# Designing a nanobody against a Chromatiaceae carboxypeptidase family protein

The target was a carboxypeptidase family protein from Chromatiaceae, possibly a single domain of it.

Target sequence: MPTDGQSSQIKTDGGIRYVSGGVGESERSELNALSSQFNLHLMFATQGSGESFSAMRVNILDGRHGSVLTAVSQGPWFYAQLPPGDYSVEVIPSGERGEDQIQRKAVHLDGANPSKLDFYWKR

The binder was a 122-residue nanobody (VHH), numbered sequentially along its chain rather than by an antibody scheme.

Starting sequence: QVQLQESGGGLVQAGGSLRLSCAASGTTVSTNTSGWYRQAPGKERELVASITISGGTRYADSVKGRFTISRDNAKNTVYLQMNSLKPEDTAVYYCAVFVFTGGGDSRPDKYWGQGTQVTVSS

Modelled complex:
Amino acid sequence: MPTDGQSSQIKTDGGIRYVSGGVGESERSELNALSSQFNLHLMFATQGSGESFSAMRVNILDGRHGSVLTAVSQGPWFYAQLPPGDYSVEVIPSGERGEDQIQRKAVHLDGANPSKLDFYWKR
Amino acid sequence: QVQLQESGGGLVQAGGSLRLSCAASGTTVSTNTSGWYRQAPGKERELVASITISGGTRYADSVKGRFTISRDNAKNTVYLQMNSLKPEDTAVYYCAVFVFTGGGDSRPDKYWGQGTQVTVSS
């Protein structure tokens, strides 16, 4: 039987654990409780357009080995646990014009402290 | 300087096929997201297909199952294979590459080709 505290589920793809959510206070509490298990924390914020906060296409890449994780967010927060190293995080919003709004940020992960990347879209 | 050169457009009968090519110089397609867009007279430009640096693809609903985007990293070229063409596919097709130069700005410079006309007769 599912509970209100179990709506956010940790997934594994290619050995990489990740979780997404943060729609509403219940999901934010769930992800806050999980946050120490993940060394990469992404946040997505959009204004004025009516775009969904929950359907960001996330591509995480290393520079030498190619794709590390490809996933679709389930809310404004996205957490992943990656080996230490350098990565590029590419985010494409949902919708017909999402590619026009693509963003990419580099990040270095050392395994000791989480790194947070905030992505903002405005009109 | 980034330059994109489209080729492969033309006149084709309904049901036919065309393969569009976009040769890039001044940037690499393997490290940037690329796409094909089209614009019919009197209409807004629309995404037809995109390919990310991880190789993930997305298609407009109107072309799924008929069009395939791909790239050849050695030739620095992005392709659009268009099968089962319909008159409503008639448009100018544009190649786009979203180039990230680094630094603090997370947004790309957007580069477009000149466009190639595709005309599908009934």

The site took in a short, acidic target helix (G98 to D100), the following stretch from I102 to K105, and neighbouring strands bearing N59, L61 and E90. All structures and outcomes here are model predictions, untested by experiment. Each mutant was made from, and compared with, the best design so far, called the incumbent.

## CDR3 and CDR2 across the site

K110N replaced a CDR3 lysine that lay against target D100 and hydrogen-bonded to its backbone. The mutant's predicted affinity fell sharply. It could not be placed reliably on the target, perhaps because the shorter, neutral asparagine offered neither the reach nor the charge to suit the acidic helix.

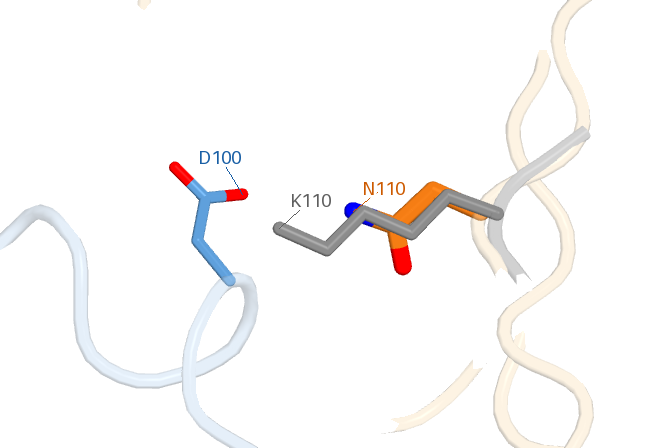
K110N beside target D100, overlaid on the earlier design's pose, with the old side chain gray, the new one orange and target residues blue. The close-ups each come from a single predicted structure, whose polar contacts are dashed; the description keeps to bonds found in a majority of the models.

S54A removed the hydroxyl from a CDR2 serine that only grazed target N59, S67 and T70. In the modelled complex this was an affinity-enhancing change, and the mutant became the incumbent. Alanine lightly touched target L61 and S67, while binder I53 gained contact with target H65. Shedding a hydroxyl with no steady partner may have let the loop settle closer.

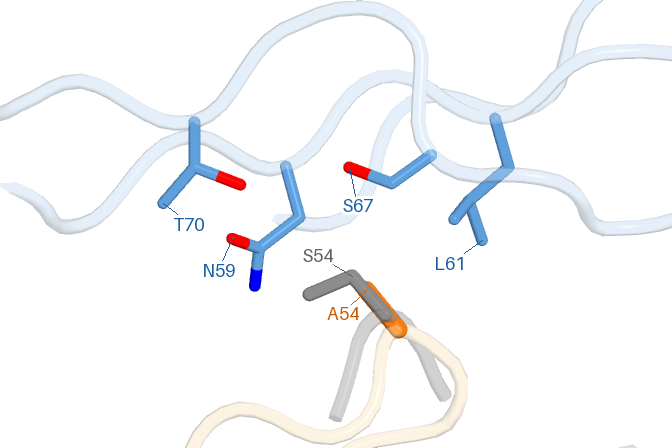
S54A with target N59, L61, S67 and T70.

S106L altered a CDR3 serine that hydrogen-bonded to target Q103, rested against K105 and paired backbone to backbone with R104. The predicted binding outlook was strongly negative. No dependable binding pose emerged, suggesting that leucine was too bulky where the two backbones met.

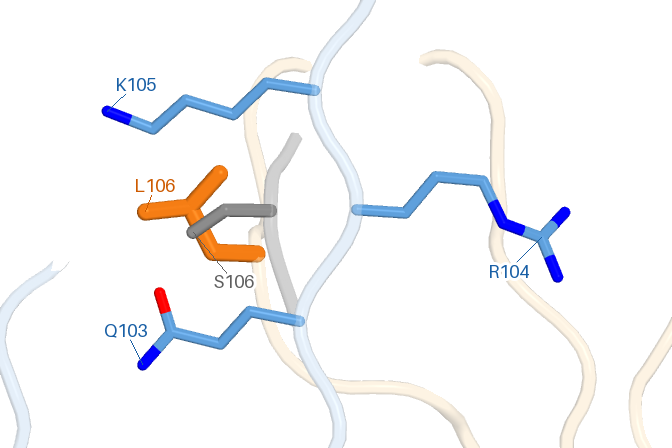
S106L with target Q103, R104 and K105.

I53T changed the CDR2 isoleucine that sat against target L61 and H65. Predicted affinity increased, and the substitution joined S54A in the incumbent. Threonine kept the L61 contact and hydrogen-bonded to target E90, while binder A54 settled against target N59. A smaller, partly polar side chain seemed to suit this border between a leucine and a carboxylate.

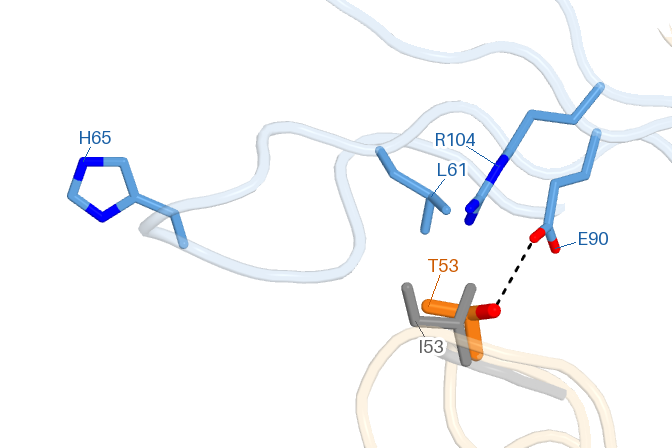
I53T with target L61, H65, E90 and R104.

## Around the acidic helix and I102

R58L replaced a CDR2 arginine that formed a salt bridge with target E99, hydrogen-bonded to the G95 backbone and lay against the like-charged R57. The change was computed to reduce affinity greatly. Leucine only brushed target R57 and E99, so the lost polar bonds apparently outweighed any relief from charge repulsion.

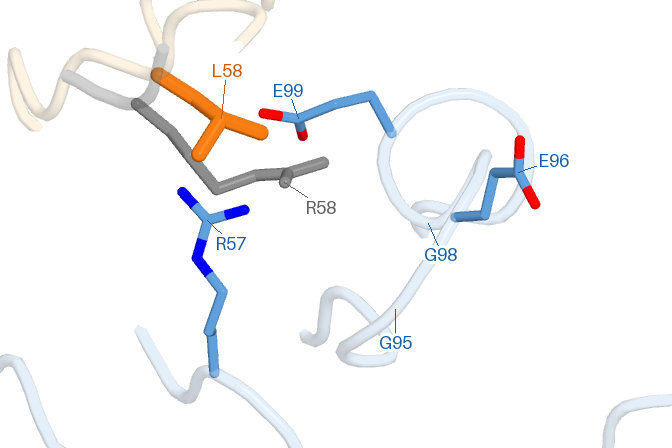
R58L with target R57, G95, E96, G98 and E99.

F98W enlarged a CDR3 aromatic residue resting on target D100 and I102. The modelled outlook for binding was positive, and this substitution was carried forward too. Tryptophan covered target E99, D100 and I102, and hydrogen-bonded to D100 and the E99 backbone. Its broader ring and indole NH, a donor that phenylalanine lacks, probably explained the gain.

The surroundings also shifted. Binder K110 traded its hydrogen bond to the target D100 backbone for a salt bridge with that residue, binder Y37 lost its bond to D100, and binder T33 lost its packing against target I102.

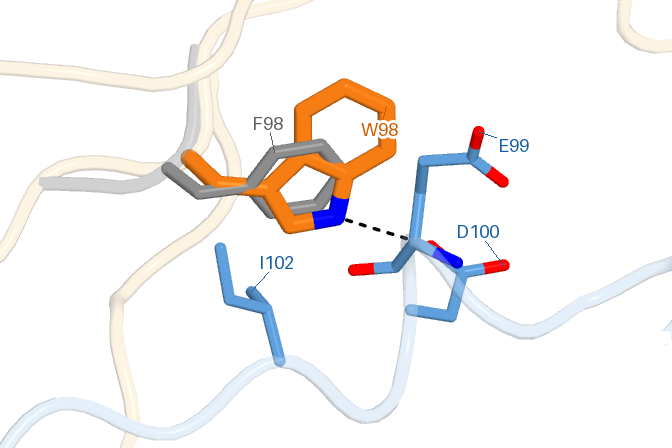
F98W with target E99, D100 and I102.

P108W put tryptophan in place of the CDR3 proline that contacted target I102. The mutant's computed affinity dropped steeply. Its position on the target was uncertain, leaving no contacts to interpret, but the large ring may have crowded the site, or the loop may have needed proline's rigidity.

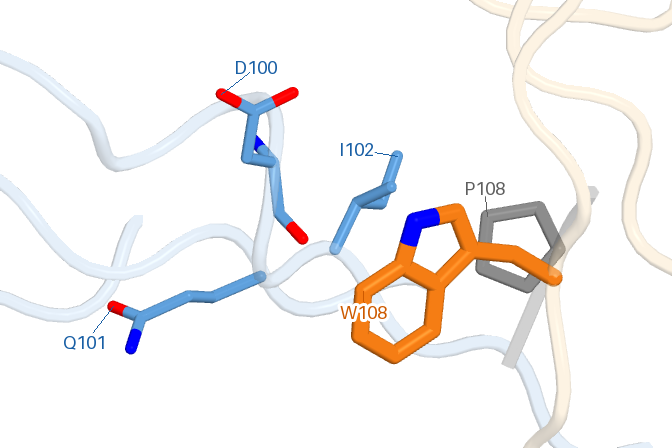
P108W overlaid on the earlier design's pose, with target D100, Q101 and I102.

F100Q exchanged the CDR3 phenylalanine lying across target I102, Q103 and R104 for a polar residue. This was predicted to be a strongly affinity-reducing change. Glutamine made only faint contact with target R104. Binder N32 and T33 picked up contacts, but binder T31 lost its backbone bond to target R104, W98 its bond to target D100, and T53 its packing on target H65. The flat, nonpolar ring had probably steadied the wider interface.

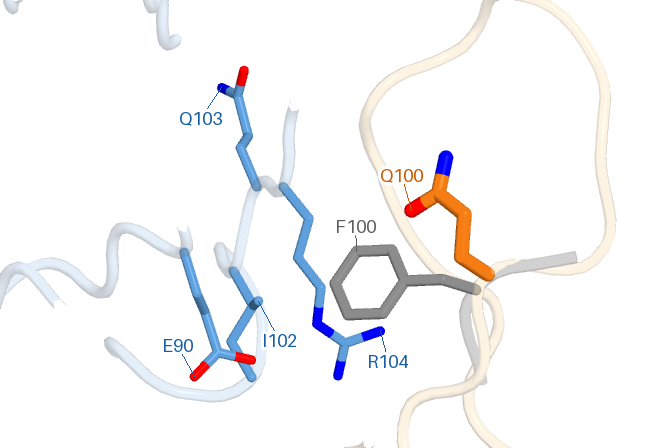
F100Q with target E90, I102, Q103 and R104.

## The CDR2 tip

A54T added a hydroxyl and a methyl group to the CDR2 alanine resting on target N59. The predicted effect on binding was negative. Threonine hydrogen-bonded to target N59 and T70 and contacted L61 and S67, but binder T53 lost its packing on target L61 and H65. The extra bulk seemed to win local contacts at its neighbour's expense.

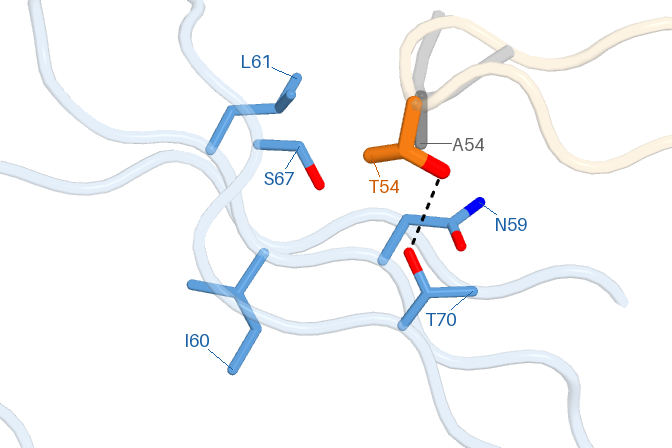
A54T with target N59, I60, L61, S67 and T70.

T53S trimmed a methyl group from the CDR2 threonine, which by then touched target L61 and H65 and bonded to E90. Predicted affinity was roughly maintained, and the incumbent stayed. Serine only skimmed target L61, E90 and R104, so the contacts did not explain the tie. Small size and polarity may have mattered more than any one bond.

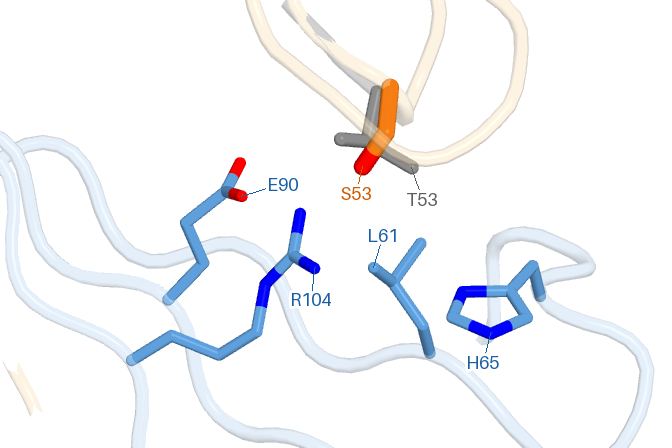
T53S with target L61, H65, E90 and R104.

## CDR1

T33D introduced a negative charge at a CDR1 threonine in slight contact with target E90, E99 and I102. In the model, the substitution reduced affinity severely. The mutant had no credible pose, plausibly because the aspartate was repelled by the two target glutamates.

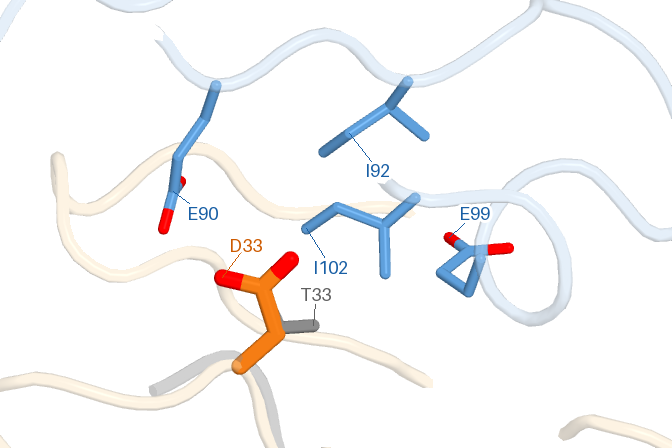
T33D overlaid on the earlier design's pose, with target E90, I92, E99 and I102.

N32I made a hydrophobic residue of the CDR1 asparagine that grazed target R104. The computed binding outlook was neutral, and the substitution was not kept. Isoleucine made no lasting target contact, and binder T53 lost its packing on target H65. Position 32 appeared to contribute little directly.

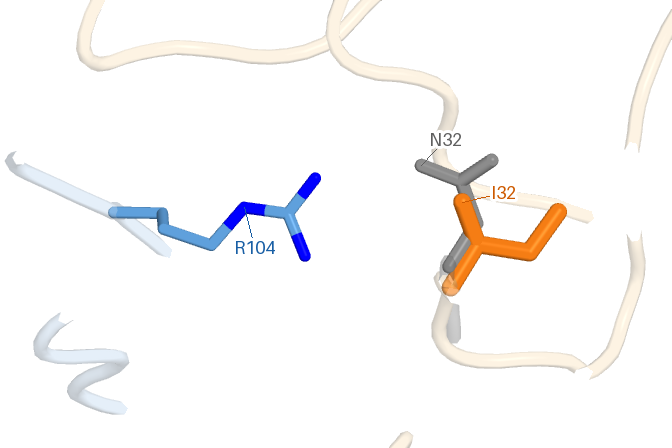
N32I with target R104.

## CDR2 and CDR3 along the helix and strands

R58N shortened and neutralised the CDR2 arginine, which still bridged to target E99 near R57 and now bonded to the E96 backbone. Predicted affinity decreased. Asparagine hydrogen-bonded to target E99 and binder Y37 regained its bond to target D100, while binder T53 lost contact with target H65. A neutral bond to E99 seemed to preserve more than leucine had, without replacing arginine's charge and reach.

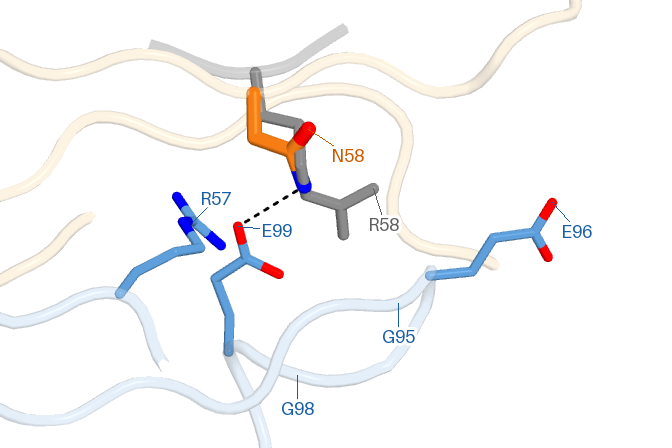
R58N with target R57, G95, E96, G98 and E99.

S106T added a methyl group to the CDR3 serine that bonded to target Q103 and the R104 backbone and touched K105. The change was modelled as affinity-neutral and was not adopted. Threonine kept the backbone pairing and the K105 contact but lost the Q103 bond, while binder T53 gained a bond to target R104. Together with the leucine result, this suggested that a small residue preserving the pairing mattered more than the Q103 bond.

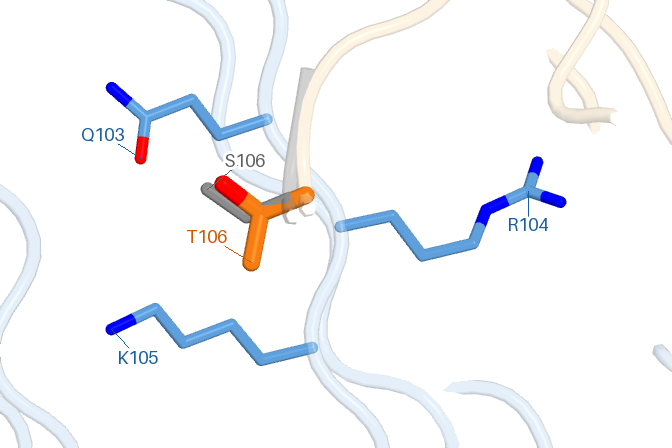
S106T with target Q103, R104 and K105.

T53I restored the original isoleucine in place of the CDR2 threonine that contacted target L61, H65 and E90. The outlook for binding was negative in the model. Isoleucine still packed against L61 and H65 but could not bond to E90, consistent with a preference for a small hydroxyl-bearing residue that persisted alongside binder W98.

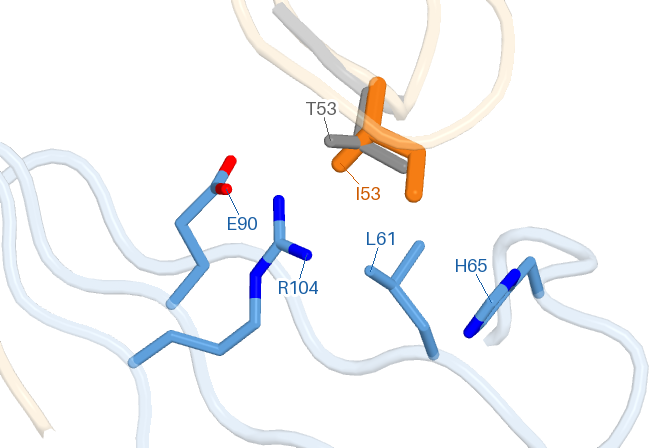
T53I with target L61, H65, E90 and R104.

F100R placed a positive charge at the CDR3 phenylalanine covering target I102, Q103 and R104. The mutant's expected affinity was far lower. No trustworthy complex was obtained. Like glutamine, arginine probably could not replace the ring's nonpolar face, and it may also have been repelled by target R104.

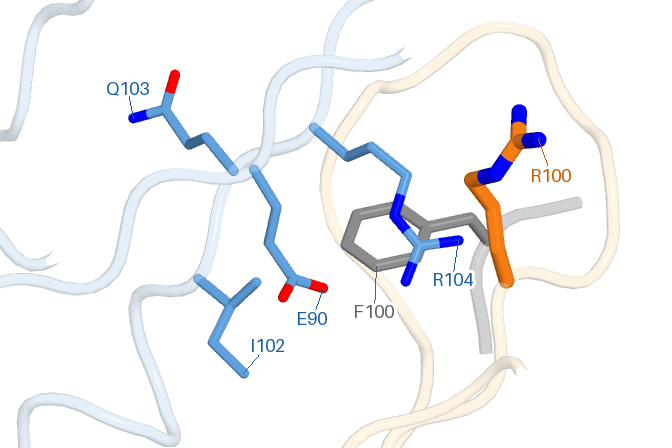
F100R with target E90, I102, Q103 and R104.

T53H substituted an imidazole ring for the CDR2 threonine that packed on target L61 and H65 and bonded to E90. This was predicted to be an affinity-reducing change. Histidine retained both packing contacts but made no bond to E90, suggesting that polarity did not suffice in a larger side chain.

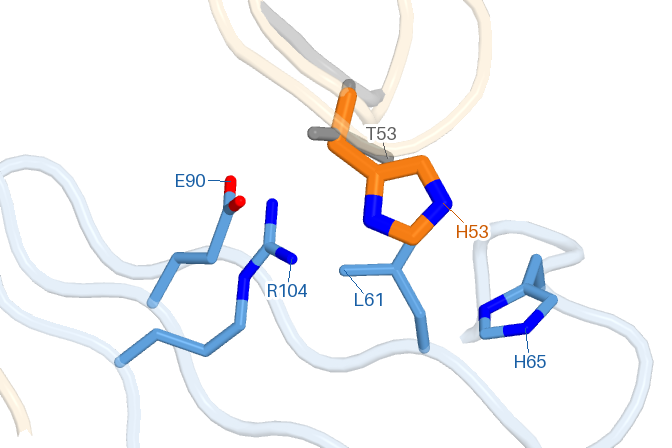
T53H with target L61, H65, E90 and R104.

## The resulting design

The best design combined S54A, I53T and F98W. It was predicted to bind far better than the starting nanobody, with a confidently modelled interface.

Final sequence: QVQLQESGGGLVQAGGSLRLSCAASGTTVSTNTSGWYRQAPGKERELVASITTAGGTRYADSVKGRFTISRDNAKNTVYLQMNSLKPEDTAVYYCAVWVFTGGGDSRPDKYWGQGTQVTVSS

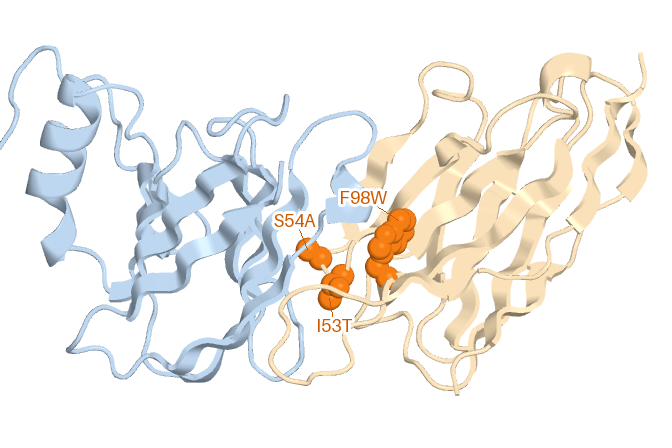
The final complex, with the target pale blue, the binder pale orange and the side chains that differ from the start as orange spheres.

## What the target wants from a binder

At the acidic helix, the predictions favored long, positive side chains and hydrogen-bond donors: binder R58 against target E99, binder K110 against target D100, and binder W98 spanning both. Around target I102 they favored nonpolar rings, with binder F100 and P108 joining W98. Binder position 106 did best with serine or threonine, paired with the target R104 backbone. At the CDR2 tip, the preference was for threonine or serine at 53, near target L61 and E90, and alanine at 54, against target N59.

The models disfavored neutral replacements at binder positions 58 and 110, polar or charged ones at 100, aspartate at 33, and large side chains at 53, 106 and 108. At 54, even threonine's additional hydrogen bonds came with weaker predicted binding, so a new contact was best judged together with what its neighbours lost.